User: The target is a DUF6894 domain-containing protein from Nitrobacteraceae.

Target sequence: MAQYFLHLVDGDDVICDPEGSDLPSIAAAREQALLSAREILAEAIKLGMQRVPRFIVAVSEGGNEVAVIDVREIVPPILK

Starting antibody Fv, with heavy (HC) and light (LC) chains each numbered sequentially: VH: EVQLVESGGGLVQPGGSLRLSCAASGFTFSDYDYVWVRQAPGKGLEWVAFINAKKGRGYYADTMKGRFTISRDNSKNTLYLQMNSLRAEDTAVYYCTRAEEYSMYQDVWGQGTLVTVSS VL: DIQMTQSPSSLSASVGDRVTITCSASSSRGLRYWYQQKPGKSPKPWIYRVSTLLSGVPSRFSGSGSGTDFTLTISSLQPEDFATYYCQHVFAPVFTFGQGTKVEIK

Modelled complex:
């Protein structure tokens, strides 16, 4: 288990995850970031939001980026 | 009215231990994250440790890992830095700081407490 | 780990000069801030998220940046601007300061 921090990033607009998550691997951190991106998109649709963060960036405890999810790229092409 | 006040600095021998305290007032202590930052005489600022408000988990710069422990007591509105196995290069003014929620910059600083590690 | 390079380490300039201080981070992401520290005082937060001046900061200060680089500029240096300026990069749980730039007025 290791600590990963899933930050919401859109240029200089960053919402830090100060709490972090205990996850067993980098692959698990990537999966969590994907799930979070899907949740963000679903909530945006539900609430009629016009903007979502561009990226979710998973950061290890040492400060290294281990995954970058482009939130717009996980939208199925038929919905774009 | 928002204040952070450090105490507990002083002269200590190499290999010794010291606990710094930081008393908070004028805001709800348990709502914030905290960061210790140090500054050796004539040198720049260096991050030491970070404590997350919700979990109370500490994170450390690599050179402090295993030697320093950040902690807090919400009932006393007090942040702590336990420093063990002190070395000469740990000589610095130690600042207690409050991290702004989600932005994480140090919006409140104490006046600092001097730690001198010398034979 | 994030590497921060701040330049210059010191400078001397005349009142009225335009002064620019540069930081380069090893990552293009994260939060980026500036602090001002006067001798014998604690640092003060100065510029928020690259370009937003914090309360009480004179309008002669500005911040800008893109990619890995960001700058603090003083358009017309004043005697009260004598201080050391630090850049900072934050990607929780890691905080990294630049080494500082001492600004002296001549």
């Amino acid at each position: 288990m290791a600590q990963y921090f899933l930050h919401l990033v859109d240029g200089d607009d960053v919402i830090c995850d100060p709490e972090g998550s205990d996850l067993p691997s980098i692959a698990a951190a990537r999966e969590q970031a994907l799930l979070s991106a899907r949740e963000i998109l679903a909530e945006a649709i539900k609430l009629g939001m016009q903007r979502v963060p561009r990226f979710i960036v998973a950061v290890s405890e040492g400060g290294n980026e281990v995954a970058v999810i482009d939130v717009r790229e996980i939208v199925p092409p038929i919905l774009k | 009215e928002v204040q952070l006040v450090e105490s507990g600095g002083g002269l200590v021998q190499p290999g010794g231990s010291l606990r710094l305290s930081c008393a908070a007032s004028g805001f709800t202590f348990s709502d914030y994250d905290y960061v210790w930052v140090r500054q050796a005489p004539g040198k720049g600022l260096e991050w030491v440790a970070f404590i997350n408000a919700k979990k109370g988990r500490g994170y450390y710069a690599d050179t402090m890992k295993g030697r320093f422990t950040i902690s807090r007591d919400n009932s006393k509105n007090t942040l702590y830095l336990q420093m063990n196995s002190l070395r000469a290069e740990d000589t610095a003014v130690y600042y207690c700081t409050r991290a702004e929620e989600y932005s994480m910059y140090q919006d409140v600083w104490g006046q600092g407490t001097l730690v001198t590690v010398s034979s | 780990d994030i590497q921060m390079t701040q330049s210059p380490s010191s400078l001397s300039a005349s009142v009225g000069d335009r002064v620019t201080i540069t930081c380069s981070a090893s990552s293009s992401r994260g939060l980026r801030y500036w602090y001002q520290q006067k001798p014998g005082k604690s640092p003060k937060p100065w510029i928020y998220r690259v370009s937003t001046l914090l309360s009480g900061v004179p309008s002669r200060f500005s911040g800008s940046g893109s990619g890995t680089d960001f700058t603090l500029t003083i358009s017309s240096l004043q005697p009260e601007d004598f201080a050391t300026y630090y850049c900072q990069h934050v990607f929780a749980p890691v905080f990294t300061f630049g080494q500082g730039t001492k600004v002296e007025i001549k």

The structures and binding changes all come from a model that evaluates predicted interfaces, not from measurement.

The first round is LC P93->M, in CDR-L3, where the proline rests against target F5 and E61. What happens?

Expert: Computed binding goes down sharply. The model cannot place the variant reliably, so its contacts are unknown. Proline may both fit this spot and hold the loop in shape, which a flexible methionine would not.

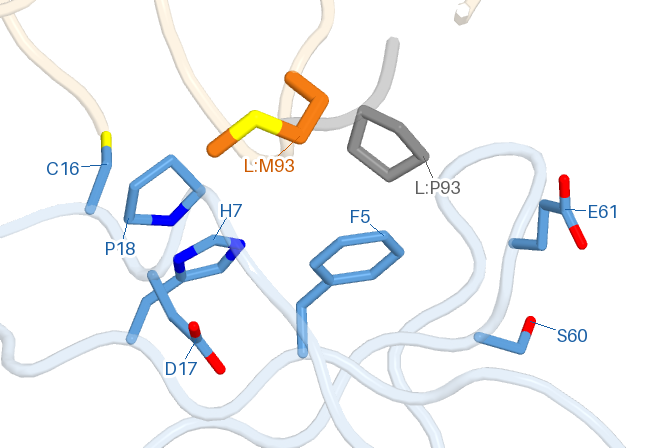
LC P93->M near target F5, P18 and E61, with the old side chain gray, the new one orange and target residues blue. Throughout, dashed lines are the polar contacts of just the one model drawn; the text counts only contacts that most of the models share.

User: What about LC R29->G + A92->L? In CDR-L1, LC R29 touches target V57 and V68 and forms a salt bridge with target E65, while the LC A92 backbone hydrogen-bonds to target H7.

Expert: The pair is predicted to destabilize the complex severely, and no dependable binding mode emerges. Glycine gives up a contacting side chain and leucine may crowd its neighbors, but their effects cannot be separated.

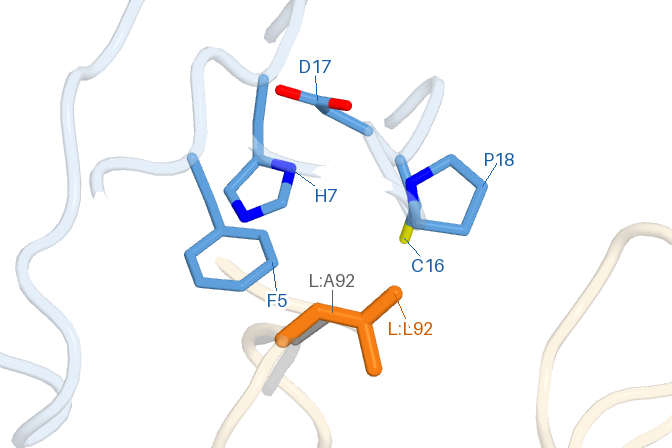
LC A92->L beside target F5, H7 and C16.

User: How does LC P93->L do at the site facing target F5 and E61?

Expert: The modelled interface deteriorates badly, with the antibody's placement uncertain. As with methionine, a larger nonpolar side chain seems no substitute for the compact ring.

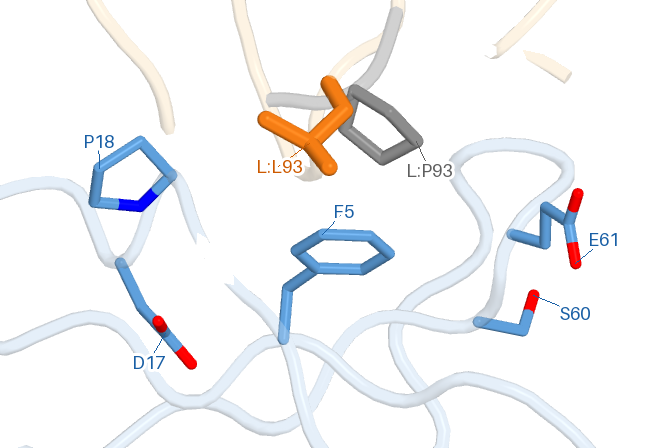
LC P93->L laid onto the parent's pose, near target F5 and E61.

User: In CDR-H2, HC N52 hydrogen-bonds to the backbone of target P18. What does HC N52->D do?

Expert: Computed binding goes down, and the geometry is too uncertain to read. Aspartate cannot donate a hydrogen bond to a backbone carbonyl, and its charge may be repelled by nearby target E19.

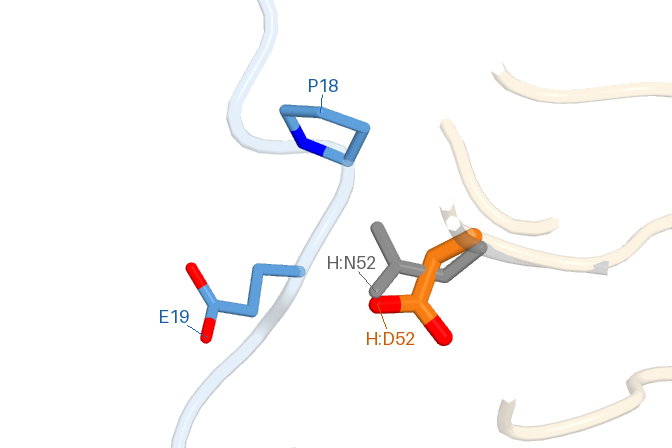
HC N52->D with target P18 and E19.

User: And LC R49->H, in CDR-L2? The arginine hydrogen-bonds to the backbone of target V14.

Expert: The modelled interface deteriorates. Histidine only grazes target D12, and HC Y102 loses its packing against target I15 and P18. The shorter, mostly neutral side chain probably lacks the reach and charge that suit this acidic stretch.

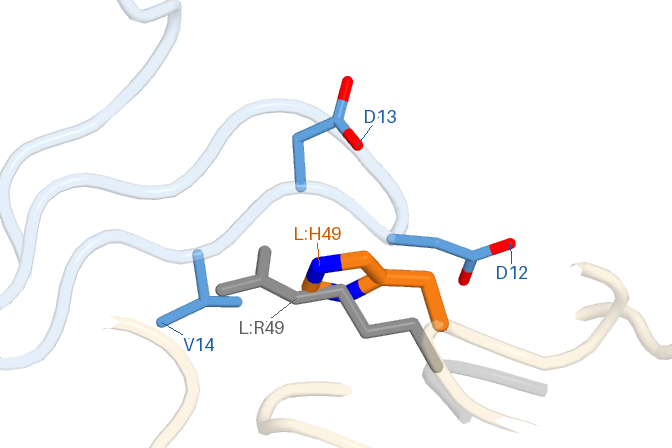
LC R49->H with target D12, D13 and V14.

User: Next is LC R29->F, replacing the arginine that lies on target V57 and V68 and pairs with target E65.

Expert: This is predicted to stabilize the complex, and it becomes the parent sequence. The ring still touches those residues and also reaches target V9 and F55. Covering this largely hydrophobic patch apparently outweighs losing the salt bridge, along with HC Y102's contact with target I15 and backbone bond to target C16.

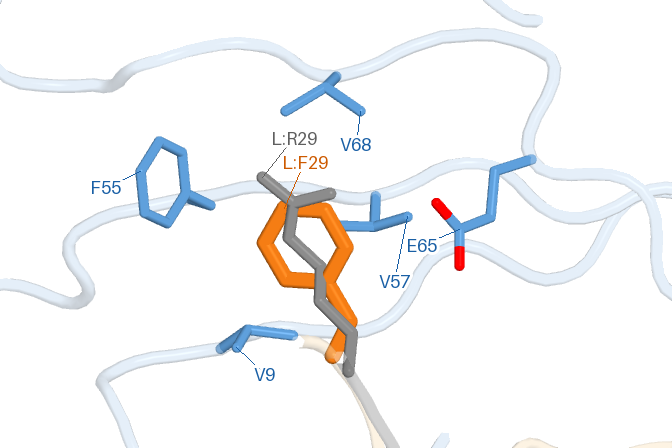
LC R29->F among target V9, F55, V57, E65 and V68.

User: With LC F29 spanning target V9, F55, V57, E65 and V68, what comes of LC F29->V?

Expert: Computed binding goes down steeply, leaving no trustworthy pose. Valine is hydrophobic but probably too short to cover a patch that both arginine and phenylalanine can reach.

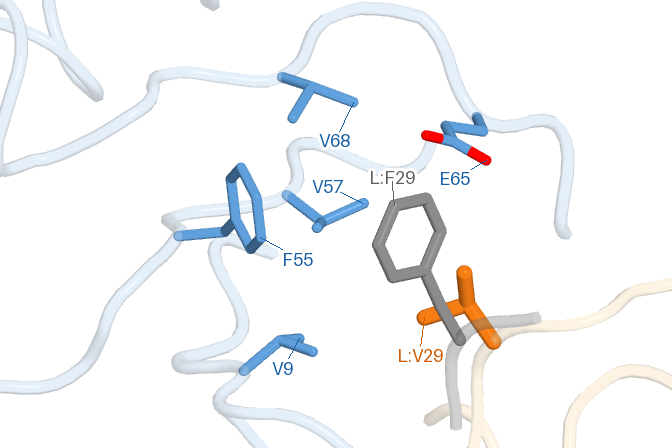
LC F29->V with target V9, F55, V57, E65 and V68.

User: HC Q106, in CDR-H3, has no consistent contact with the target. What about HC Q106->M?

Expert: The modelled interface improves, and the mutation joins the parent sequence. Methionine also stays off the target. HC Y102 regains target I15 and its backbone bond to target C16, and the LC D1 backbone bonds to target N64, though LC R32 loses its salt bridge to target D12. The effect looks indirect, perhaps through better support of the loop.

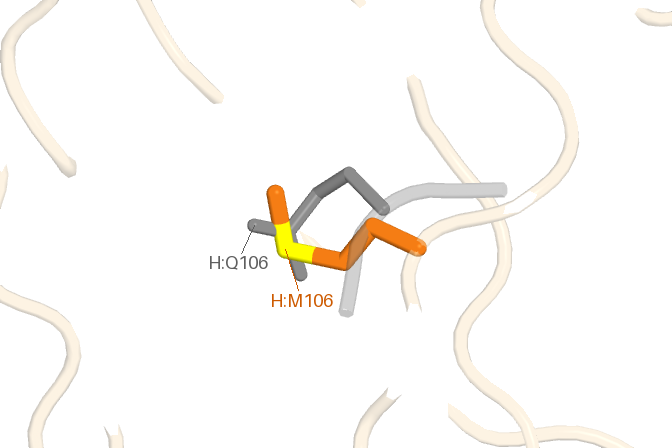
HC Q106->M, with no target residue close enough to draw.

User: In the same loop, HC Y102 lies against target I15 and P18 and bonds backbone to backbone with target C16. How does HC Y102->I fare?

Expert: It is predicted to destabilize the complex greatly. Isoleucine keeps no lasting target contact, although the salt bridge from LC R32 to target D12 returns. The broad aromatic ring likely helps seat the backbone against the target.

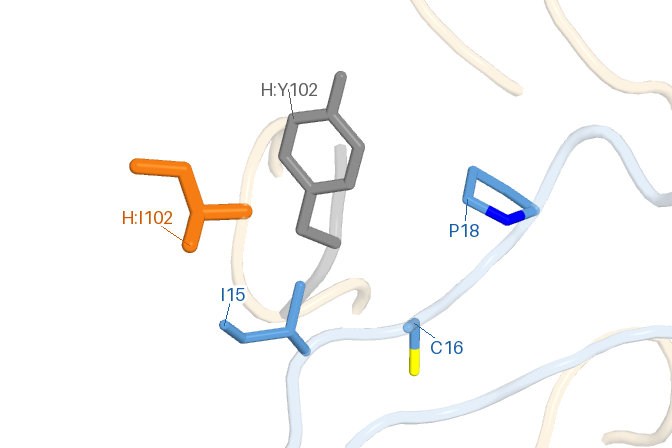
HC Y102->I with target I15, C16 and P18.

User: What does LC R49->D do in place of the arginine bonded to the target V14 backbone?

Expert: There is a large drop in computed binding. Aspartate touches target D12 and sits near target D13, where like charges probably repel. HC M104 also loses target P18, and LC L31 loses target C16.

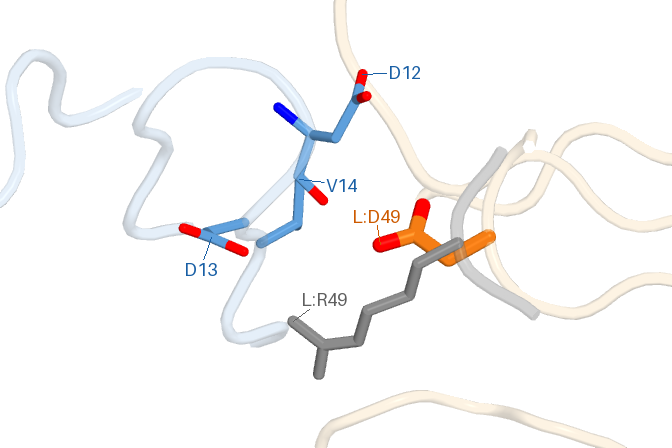
LC R49->D with target D12, D13 and V14.

User: Now LC P93->L is tried on the current parent sequence, again replacing the proline against target F5 and E61. What is the result?

Expert: The modelled interface deteriorates severely, and the model settles on no clear arrangement. The mutations gained elsewhere do not appear to relax the preference for proline.

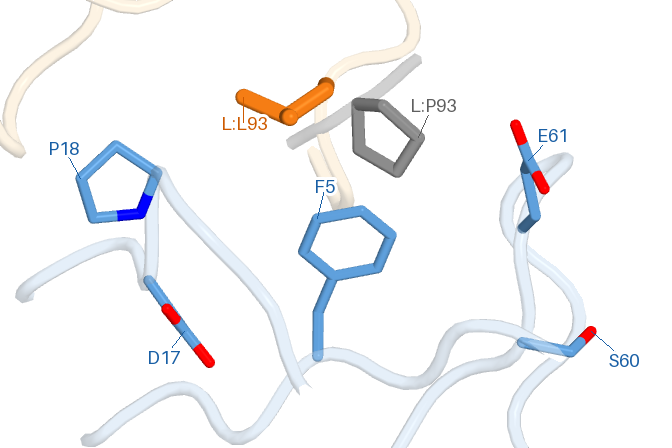
LC P93->L near target F5, P18 and E61.

User: LC G30, in CDR-L1, just brushes target V14. What about LC G30->F?

Expert: Computed binding goes down. The ring makes only the same glancing contact, while LC R32 regains target D12 and LC R49 bonds to that residue's backbone. These contacts do not explain the decline; the loop may need glycine's backbone freedom.

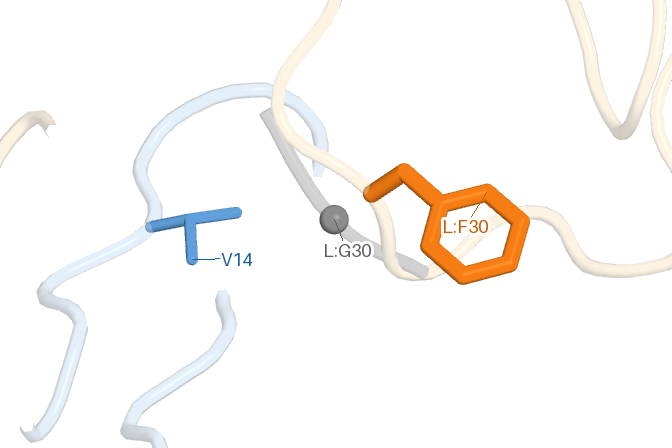
LC G30->F beside target V14.

User: How about HC Y59->H + LC P93->L? HC Y59, in CDR-H2, hydrogen-bonds to target Q3, and both old residues touch target F5 and E61.

Expert: Together they are predicted to destabilize the complex strongly, with no reliable structure to inspect. The leucine alone is already very damaging in the model, so this says little about the histidine.

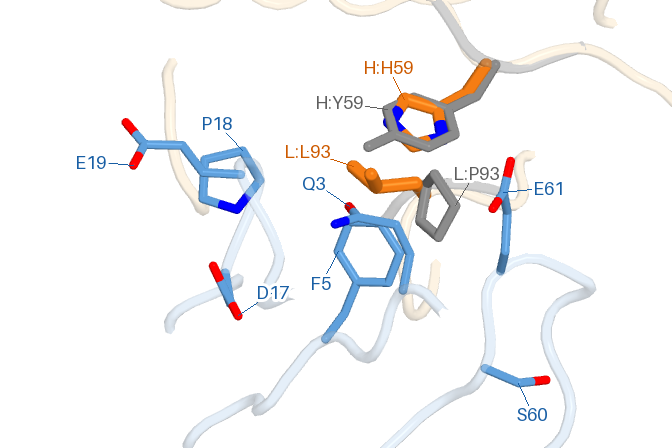
HC Y59->H + LC P93->L laid onto the parent's pose, near target Q3, F5 and E61.

User: What happens with HC Y34->F + LC L54->A, in CDR-H1 and CDR-L2? Neither old residue keeps contact with the target.

Expert: Computed binding goes up, and both mutations enter the parent sequence. Neither new residue engages the target, but LC R32 recovers its salt bridge to target D12 and LC R49 bonds to that residue's backbone. The same bonds form with LC G30->F, so they are an incomplete explanation. The loops may settle differently, and neither mutation can be credited alone.

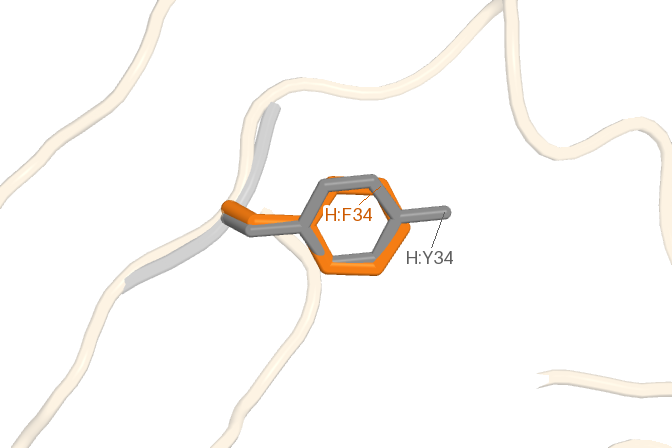
HC Y34->F, with no target residue within drawing range.

User: LC F95, in CDR-L3, also lacks a regular target contact. What does LC F95->S do?

Expert: The modelled interface deteriorates greatly. Serine makes no steady contact either. HC F50 and N52 lose their hold on target P18, although HC Y102 bonds to its backbone, LC V94 meets target G63, and HC D33 no longer sits near the like charge of target E19. The phenylalanine may brace the junction of the two chains, keeping their loops aligned.

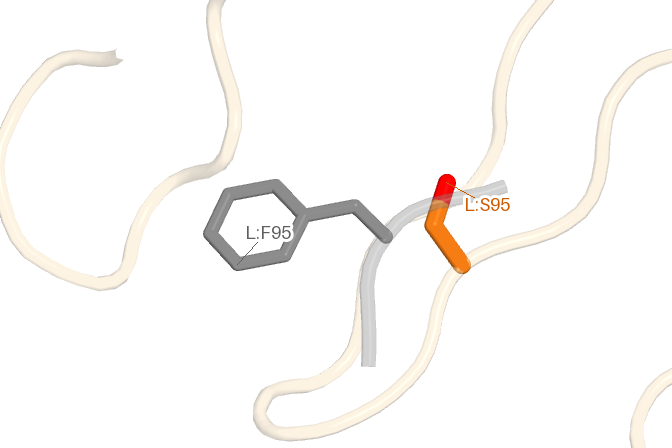
LC F95->S, with no target residue near enough to show.

User: And HC D31->E, at a CDR-H1 position with no persistent target contact?

Expert: Computed binding is essentially unchanged, and the parent sequence stays. Glutamate keeps the charge and likewise does not engage the target, so its extra length probably matters little.

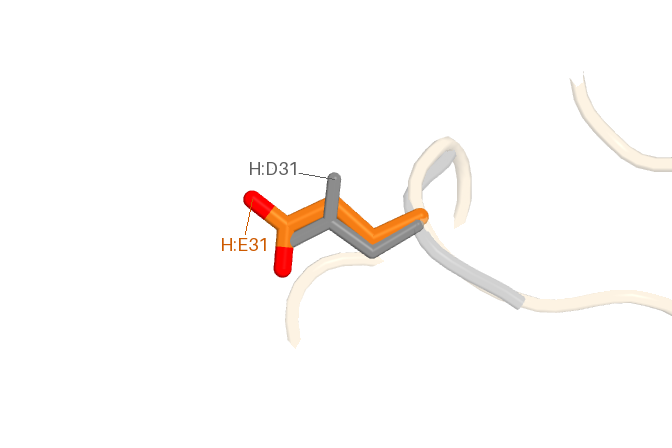
HC D31->E, with no target residue close enough to appear.

User: In CDR-L3, LC F91 nestles among target H7, V9, V57, V59 and E65. What about LC F91->Y?

Expert: This is predicted to destabilize the complex substantially. Tyrosine hydrogen-bonds to target E65 but loses target V9. LC F29 loses target E65, HC F50 loses target P18, and the HC A53 backbone bond to target E19 disappears. Accommodating the hydroxyl probably shifts the ring and disturbs the wider fit.

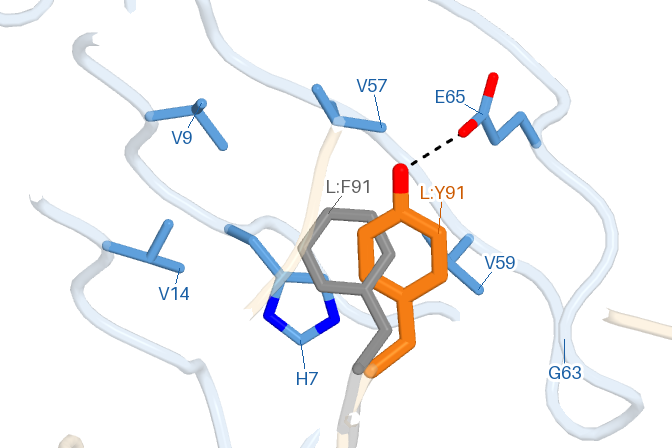
LC F91->Y among target H7, V9, V57, V59 and E65.

User: Which design comes out best overall?

Expert: It carries HC Y34->F + HC Q106->M + LC R29->F + LC L54->A. Its computed binding is far above that of the start, and its interface is predicted with confidence.

Final sequence: VH: EVQLVESGGGLVQPGGSLRLSCAASGFTFSDYDFVWVRQAPGKGLEWVAFINAKKGRGYYADTMKGRFTISRDNSKNTLYLQMNSLRAEDTAVYYCTRAEEYSMYMDVWGQGTLVTVSS VL: DIQMTQSPSSLSASVGDRVTITCSASSSFGLRYWYQQKPGKSPKPWIYRVSTLASGVPSRFSGSGSGTDFTLTISSLQPEDFATYYCQHVFAPVFTFGQGTKVEIK

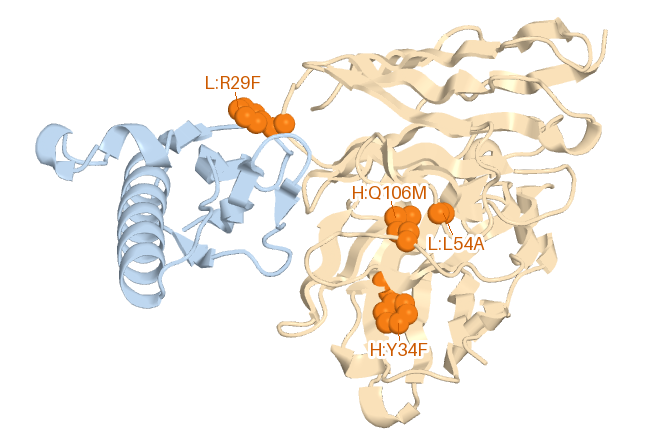
The final complex, with the target pale blue, the binder pale orange and side chains that differ from the start as orange spheres.

User: So what does this target want from a binder?

Expert: The predictions favor phenylalanines at LC 29 and LC 91, covering the hydrophobic strand surface around target V9 and V57. They also favor proline at LC 93 against target F5 and E61, tyrosine at HC 102 along target I15 to P18, and a neutral hydrogen-bond donor at HC 52. The acidic stretch at target D12 and D13 suits long, positive side chains, as at LC R49 and R32. HC R57 and Y59 hold the region around target Q3, though neither is tested alone.

Away from the target, the model prefers methionine at HC 106, phenylalanine at LC 95, and HC F34 with LC A54 as a pair. It disfavors new negative charge near target D13 or E19, a short side chain at LC 29, bulk at LC 30, a hydroxyl at LC 91, and methionine or leucine at LC 93.